Nanobody variants against an archaeal DUF4258 protein

The site on this archaeal DUF4258 domain-containing protein posed a problem of mixed chemistry. Its helices displayed leucines, a valine and a phenylalanine among charged side chains, next to a loop carrying adjacent asparagines and a tyrosine. A binder had to cover the greasy patches while finding partners for any polar groups it cut off from water. All structures and outcomes here were computed rather than measured, so every effect on binding should be read as a prediction.

Target sequence: MLIDKIKEQILLNNYIITFHAHRRMDERGISTEDLVNLILDGSIIEDYPDSRPCPSALIAGRAGWRYCHAVVALCENHLRIITVYWPEDGEWKDNMTRRMN

Starting nanobody (VHH): QVQLQESGGGLVQAGGSLRLSCAASGSTFSDYSVGWYRQAPGKEREFVAAISQFDRTLYRDSVKGRFTISRDNAKNTVYLQMNSLKPEDTAVYYCAAGRLLRYGSEAYWGQGTQVTVSS

Predicted complex (target, then binder):
């Protein structure tokens, strides 16, 4: 299944953190270890099969005590980390369900 | 450059145990994830187990509970303890190491070690 492939790619360091994702992680104090943990312990909460350049998904998981979101693209030969952020209560219920408007 | 050397393979009866080692030269393993893959004749190479630079582990379902991956950074070596071996575990076992770069990654592979489990 898709989530298992993503976890495998993360654990084996077969991924690229994009320039944008690096900046967001730096700005938010999210380490590479935090990213690994959130994905390995996380689940897909939204799927974007038509995204470009590759299908992508929104993963929610924990980095320590905090819930964290990552958008990842699963390309044929590697994974790309598109962005990482701390979900805001105004936009998400229980860090998992997108609120309407 | 990192060079990887597997060892510990061999012939064992079903139910037996083996411990594979993957030793690195040319660089330290502390920044690397290390994974084990295996390939039986006529089959595609498949994931077995991995340990990240942060000591998080992942196992293929068919080996979970039987195999244990561990790392010893002081010895620059990763181990795969294989218990309760079955004939379907017969394969060439390869270790692979990956490291993140700021804007990319790099990967290295060993030459493989044969594991044969007889009935």
């Amino acid at each position: 299944m898709l989530i298992d492939k993503i976890k495998e790619q993360i654990l084996l360091n077969n991924y690229i953190i994009t320039f944008h994702a690096h900046r967001r992680m730096d700005e938010r104090g999210i380490s590479t270890e935090d990213l690994v943990n959130l994905i390995l312990d996380g689940s897909i909460i939204e799927d974007y099969p038509d995204s470009r350049p590759c299908p992508s998904a929104l993963i929610a998981g924990r980095a320590g005590w905090r819930y964290c979101h990552a958008v990842v693209a699963l390309c044929e030969n590697h994974l790309r980390i598109i962005t990482v952020y701390w979900p805001e209560d105004g936009e998400w219920k229980d860090n998992m369900t997108r609120r309407m408007n | 450059q990192v060079q990887l050397q597997e060892s510990g393979g061999g012939l064992v009866q079903a139910g037996g145990s083996l411990r594979l080692s993957c030793a690195a030269s040319g660089s330290t393993f502390s920044d690397y994830s290390v994974g084990w893959y295996r390939q039986a004749p006529g089959k595609e190479r498949e994931f077995v187990a991995a340990i990240s630079q942060f000591d998080r582990t992942l196992y293929r379902d068919s080996v979970k509970g039987r195999f244990t991956i561990s790392r010893d950074n002081a010895k620059n070596t990763v181990y795969l303890q294989m218990n309760s071996l079955k004939p379907e575990d017969t394969a060439v076992y390869y270790c692979a190491a990956g490291r993140l770069l700021r804007y990319g990654s790099e990967a290295y592979w060993g030459q493989g070690t044969q594991v044969t489990v007889s009935s």

Numbering is sequential along each chain and follows no antibody scheme. Each edit was made on the best design so far and compared with it.

Trial 1, I51D in CDR2, was predicted to impair binding. The isoleucine had only grazed target L11, and the aspartate variant could not be placed reliably on the target. So slight a contact explains little. This position usually faces the nanobody's core, so a buried charge may have unsettled CDR2.

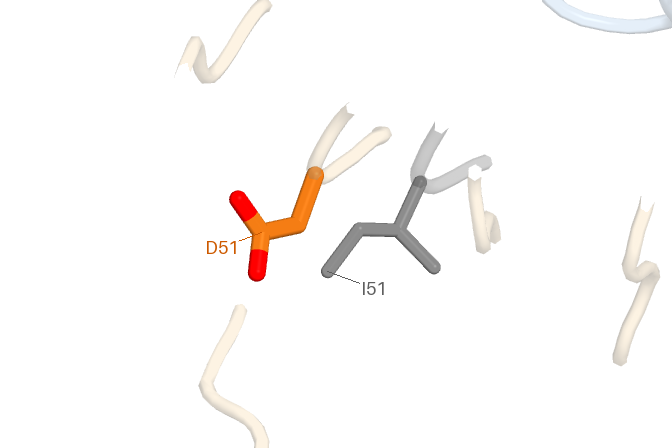
Close-up of I51D, with the old side chain gray and the new one orange; target residues are blue in these views, though none is near enough to appear here. These views use one predicted model apiece and draw its polar contacts as dashes; some don't hold up in repeat predictions, and the text doesn't count them.

In trial 2, L100I in CDR3 came out behind in the prediction. Leucine had rested against target N13 and Y15, whereas isoleucine gave no dependable model of the complex. The two are equal in size and similarly greasy, which points to shape: isoleucine branches nearer the backbone and may have fitted the target loop less well.

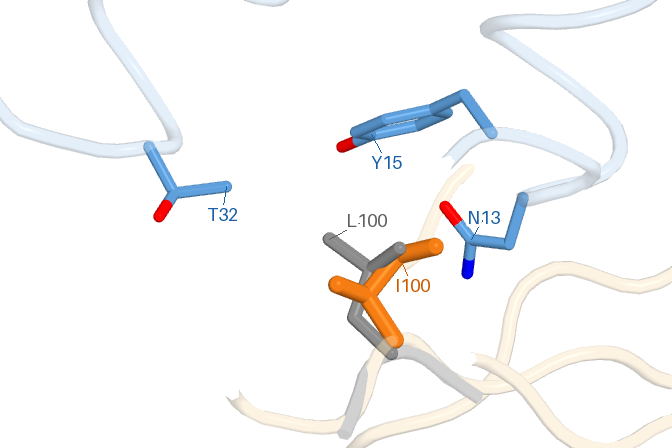
L100I with target residues N13, Y15 and T32.

Trial 3, S105N in CDR3, was predicted to improve binding. Serine had only brushed target N13, N14 and Y15. Asparagine formed hydrogen bonds to the backbone of N13 and to N14, probably because its amide reaches farther than a serine hydroxyl and offers both a donor and an acceptor. S105N was carried forward.

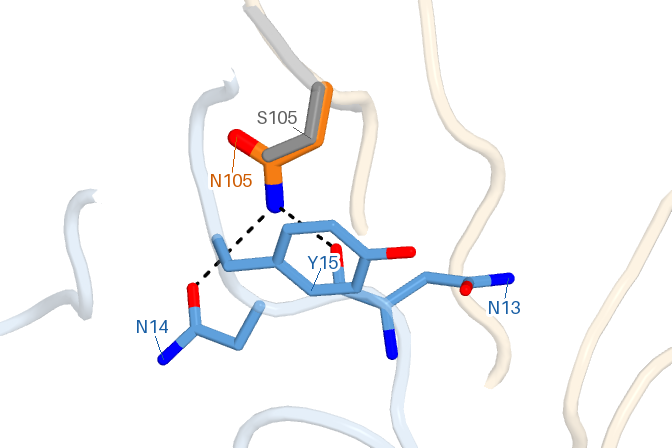
S105N with target residues N13, N14 and Y15.

For trial 4, A107R in CDR3 was predicted to be tolerated, with no clear change. Alanine had made no lasting contact. Arginine lay against target N14, and binder N105 gained a hydrogen bond to the backbone of target Y15. The cost of ordering a long, flexible side chain may have offset these additions, and alanine stayed.

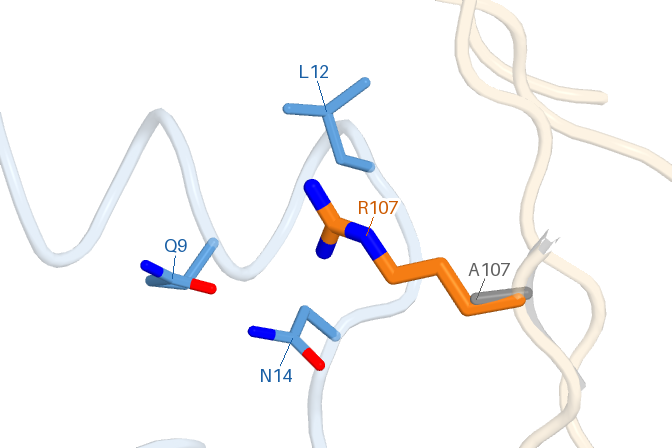
A107R with target residues Q9, L12 and N14.

Trial 5, R56E in CDR2, was predicted to be severely damaging. Arginine had hydrogen-bonded to target N37, leaned on L40 and formed a salt bridge with D41. With glutamate, no convincing bound arrangement emerged. Reversing the charge likely turned attraction to target D41 into repulsion, while the shorter chain offered less cover for L40.

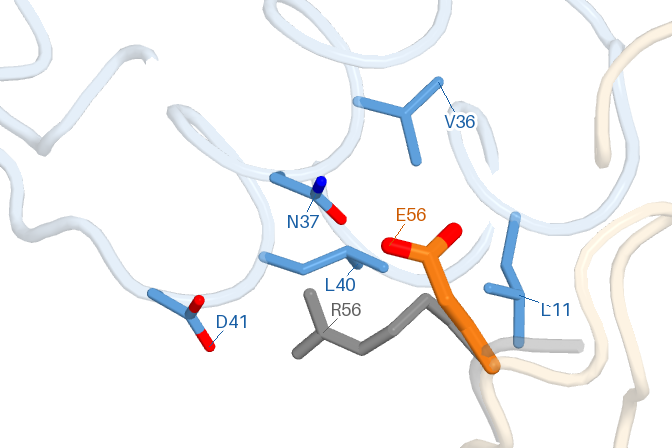
R56E, laid onto the earlier design's pose, with target residues L11, V36, N37, L40 and D41.

In trial 6, S33D in CDR1 was predicted to diminish binding sharply. Serine had sat against target L12 and hydrogen-bonded to N13 and to the backbone of L11 and L12. The aspartate variant had no reliable placement. A larger, charged group was probably hard to bury so near the target backbone, especially as aspartate normally cannot donate a hydrogen bond to a carbonyl.

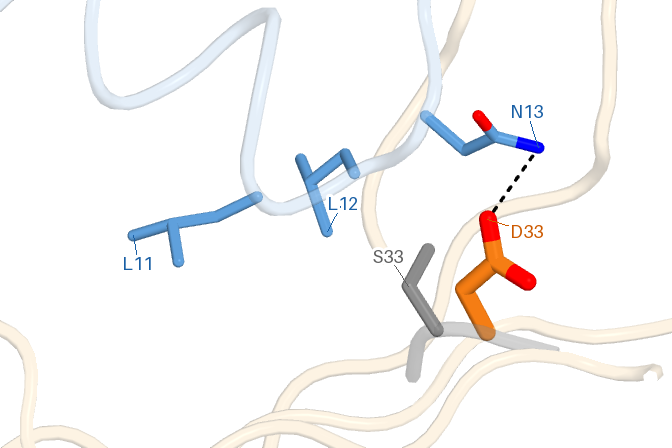
S33D with target residues L11, L12 and N13.

Trial 7, F54Y in CDR2, came out about level in the prediction. Phenylalanine had covered target T32, E33 and V36, and tyrosine kept the contacts with E33 and V36. Either ring seemed adequate for this stretch of helix, and the added hydroxyl showed no hydrogen bond to the target. Phenylalanine was retained.

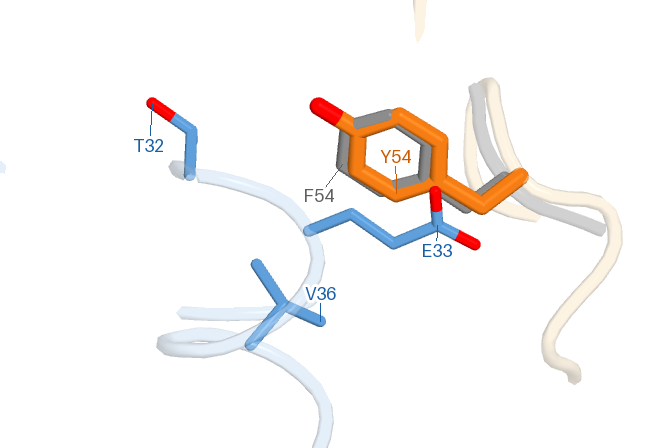
F54Y with target residues T32, E33 and V36.

With N105K in CDR3, trial 8 was predicted to impair binding. Lysine still hydrogen-bonded to target N14 and lay along N14 and Y15, but asparagine's bond to the backbone of target N13 was gone. Extra surface contact apparently could not replace a well-aimed polar interaction.

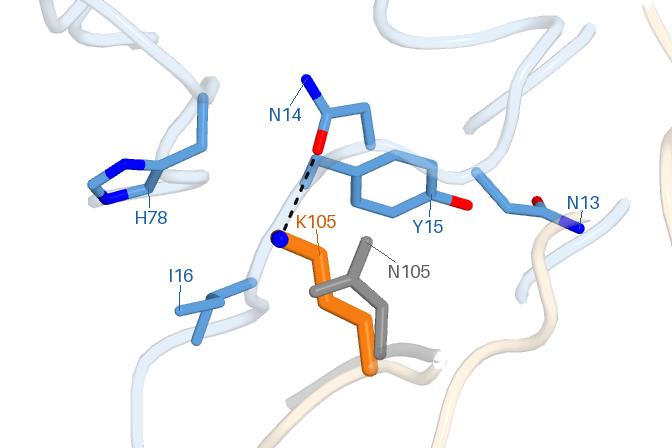
N105K with target residues N13, N14, Y15, I16 and H78.

Trial 9, G98L in CDR3, fell far behind in the prediction. Glycine had used its own backbone to hydrogen-bond to target N13, and the leucine variant could not be positioned with confidence. A backbone contact needs a close approach, which a bulky side chain may have blocked, either directly or by reshaping CDR3.

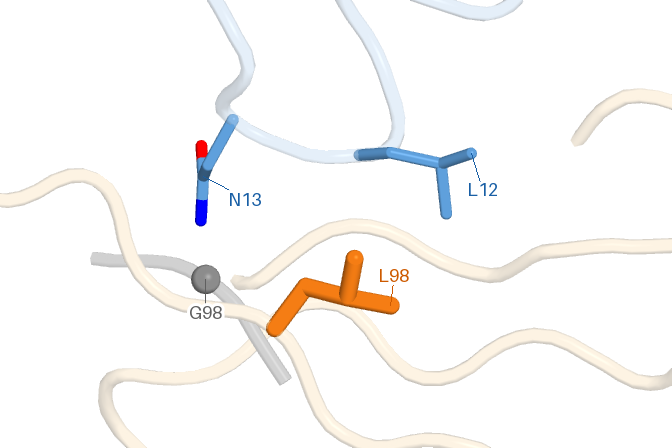
G98L with target residues L12 and N13.

In trial 10, Y103L in CDR3 was predicted to diminish binding. Tyrosine had pressed against target F19 and H22, while leucine only skimmed I17 and H22. A broad, flat ring plausibly matched those ring-bearing target residues better than a shorter, branched side chain could, however hydrophobic.

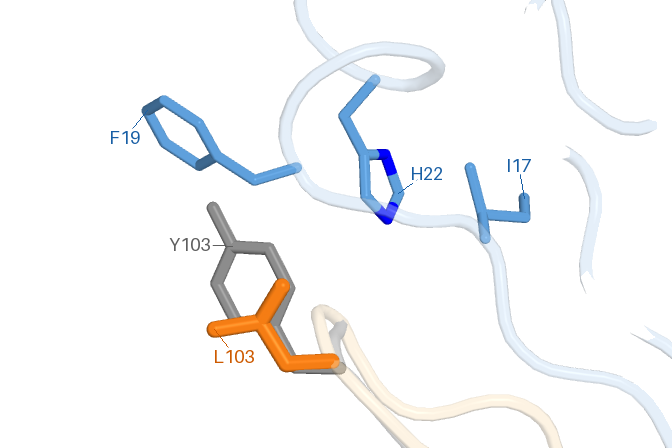
Y103L with target residues I17, F19 and H22.

Trial 11, R102N in CDR3, was predicted to impair binding heavily. In the best design so far, arginine lay against target H22, hydrogen-bonded to it through both backbone and side chain, and formed a salt bridge with target D26. Asparagine yielded no trustworthy complex. Although polar, it presumably lacked the reach and charge to engage this helix in the same way.

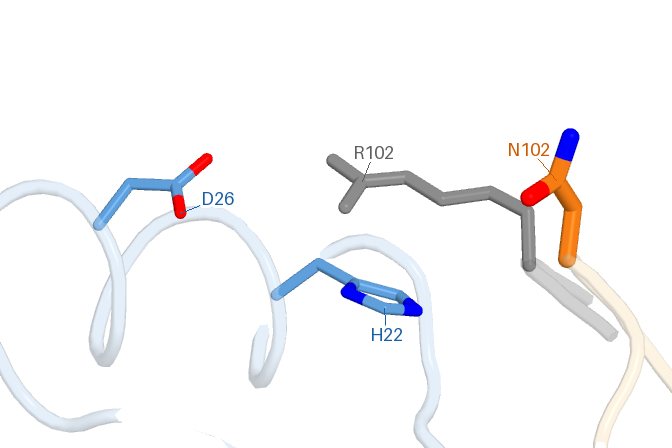
R102N with target residues H22 and D26.

For trial 12, D31S in CDR1 left predicted binding essentially unchanged. Aspartate had made only glancing contact with target N13, and serine made none that persisted. The position seemed to lie at the rim of the interface, where losing a charge mattered little. The edit was not kept.

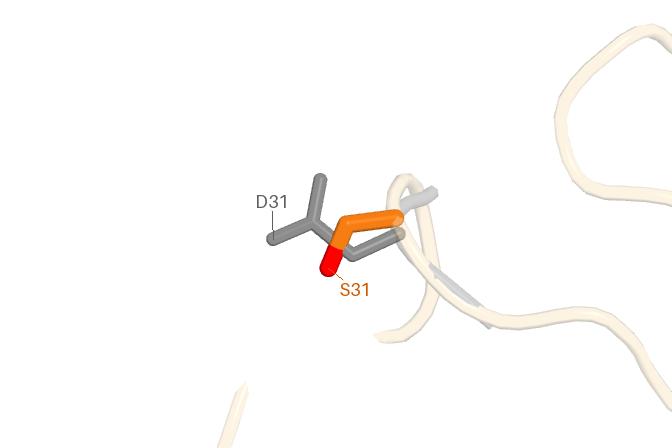
D31S, with no target residue near enough to be drawn.

Trial 13, N105Y in CDR3, was predicted to be highly damaging. Where asparagine had hydrogen-bonded to target N14 and the backbone of N13, tyrosine left the binding arrangement uncertain. Its rigid ring was probably too bulky for this spot, with the hydroxyl too far out to stand in for the amide.

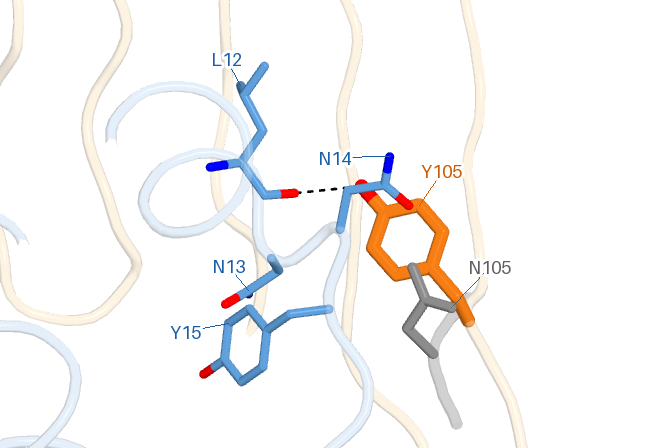
N105Y with target residues L12, N13, N14 and Y15.

In trial 14, N105R in CDR3 came out behind in the prediction. Arginine touched target N14 and hydrogen-bonded to it but, like lysine, missed the backbone of target N13. Of the residues tried here, only asparagine showed that bond, suggesting that serine was too short and the others too long or bulky. Binder N105 remained.

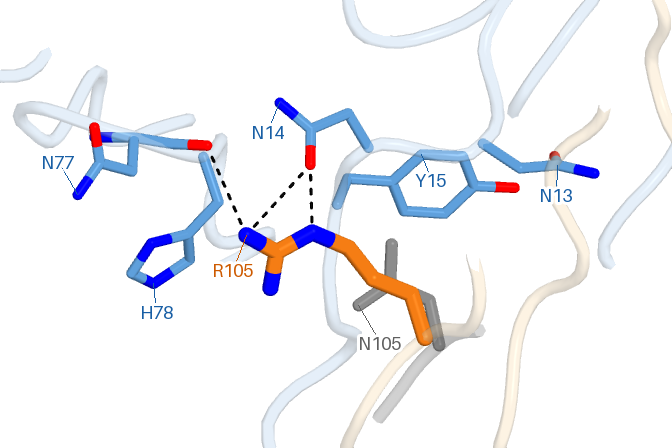
N105R with target residues N13, N14, Y15, N77 and H78.

Trial 15, R56Y in CDR2, was predicted to boost binding. Tyrosine gave up arginine's salt bridge with target D41 but preserved the hydrogen bond to N37 and the contact with L40. It also hydrogen-bonded to target E33 and settled against E33, V36 and N37. Broader coverage of the helix seemed to outweigh the lost ion pair. A positive charge was therefore dispensable, and glutamate had more likely suffered from its negative charge and poor coverage. R56Y was carried forward with S105N.

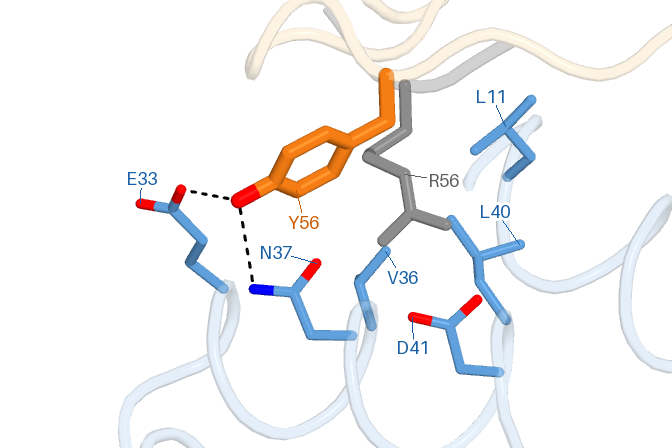
R56Y with target residues L11, E33, V36, N37, L40 and D41.

With R102A in CDR3, trial 16 was predicted to diminish binding greatly. The edit removed the side chain that had engaged target H22 and D26, and no credible placement remained. Alanine could in principle still make the backbone hydrogen bond to H22, so this result, like that for asparagine, suggested that the arginine side chain itself mattered.

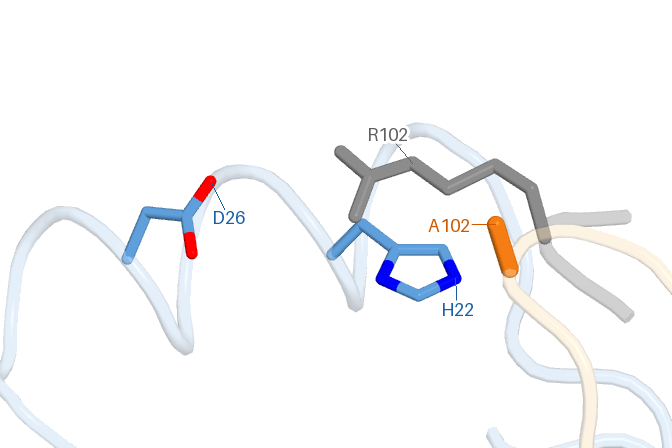
R102A with target residues H22 and D26.

Trial 17, S33G in CDR1, was predicted to be strongly advantageous. Serine's hydrogen bonds and packing gave way to faint contact with target L11, L12 and N13. Binder F47 also lost its contact with target L12, as did binder L58 with target L11. These losses do not explain the gain. Possibly serine had been slightly crowded and glycine let the surfaces settle, which would also fit the poor result with the larger aspartate. S33G joined the retained edits.

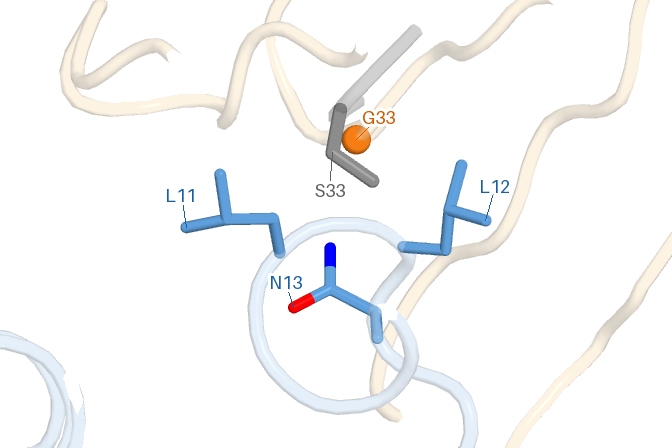
S33G with target residues L11, L12 and N13.

In trial 18, G104T in CDR3 was predicted to be neutral. Glycine and threonine alike made only light contact with target Y15 and I16. There appeared to be room for a small side chain but little for it to gain, and glycine stayed.

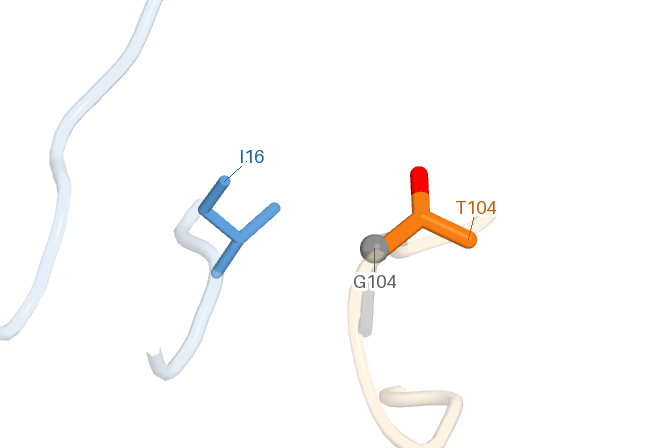
G104T with target residue I16.

The best design overall combined S33G, R56Y and S105N. It came out far ahead of the start in the prediction, and its interface was modeled with confidence.

Final sequence: QVQLQESGGGLVQAGGSLRLSCAASGSTFSDYGVGWYRQAPGKEREFVAAISQFDYTLYRDSVKGRFTISRDNAKNTVYLQMNSLKPEDTAVYYCAAGRLLRYGNEAYWGQGTQVTVSS

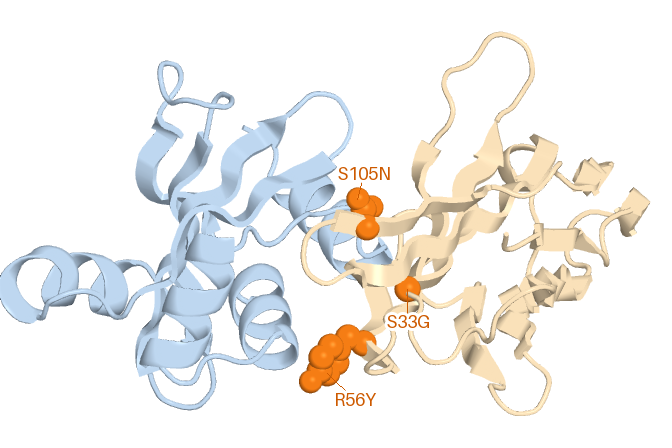
The whole final complex, with the target pale blue, the binder pale orange and the changes S33G, R56Y and S105N as orange spheres.

Against this target, the predictions favored aromatic cover on the helices and closely fitted polar contacts on the loop. On the helices, that meant phenylalanine or tyrosine at binder position 54 over target E33 and V36, tyrosine at 56 to combine packing with hydrogen bonds to target E33 and N37, and tyrosine at 103 against target F19 and H22. Arginine was strongly preferred at 102, beside target H22, although its salt bridge to D26 was not seen in the final model.

Around the target's N13 to Y15 loop, the predictions favored asparagine at binder position 105, leucine at 100, and glycine at 33 and 98. Binder Q53 also hydrogen-bonded to target N13, while binder Y37, F47, A50, S52 and L58 together covered target K7, E8, L11 and L12, though none of those positions was varied.

The predictions argued against acidic residues at binder positions 33, 51 and 56, bulk at 98, long or aromatic side chains at 105, isoleucine at 100, and shorter replacements at 102 and 103. The edits tried at 31, 104 and 107 made little difference. Overall, predicted binding seemed to depend more on how well each residue fitted its place than on adding contacts.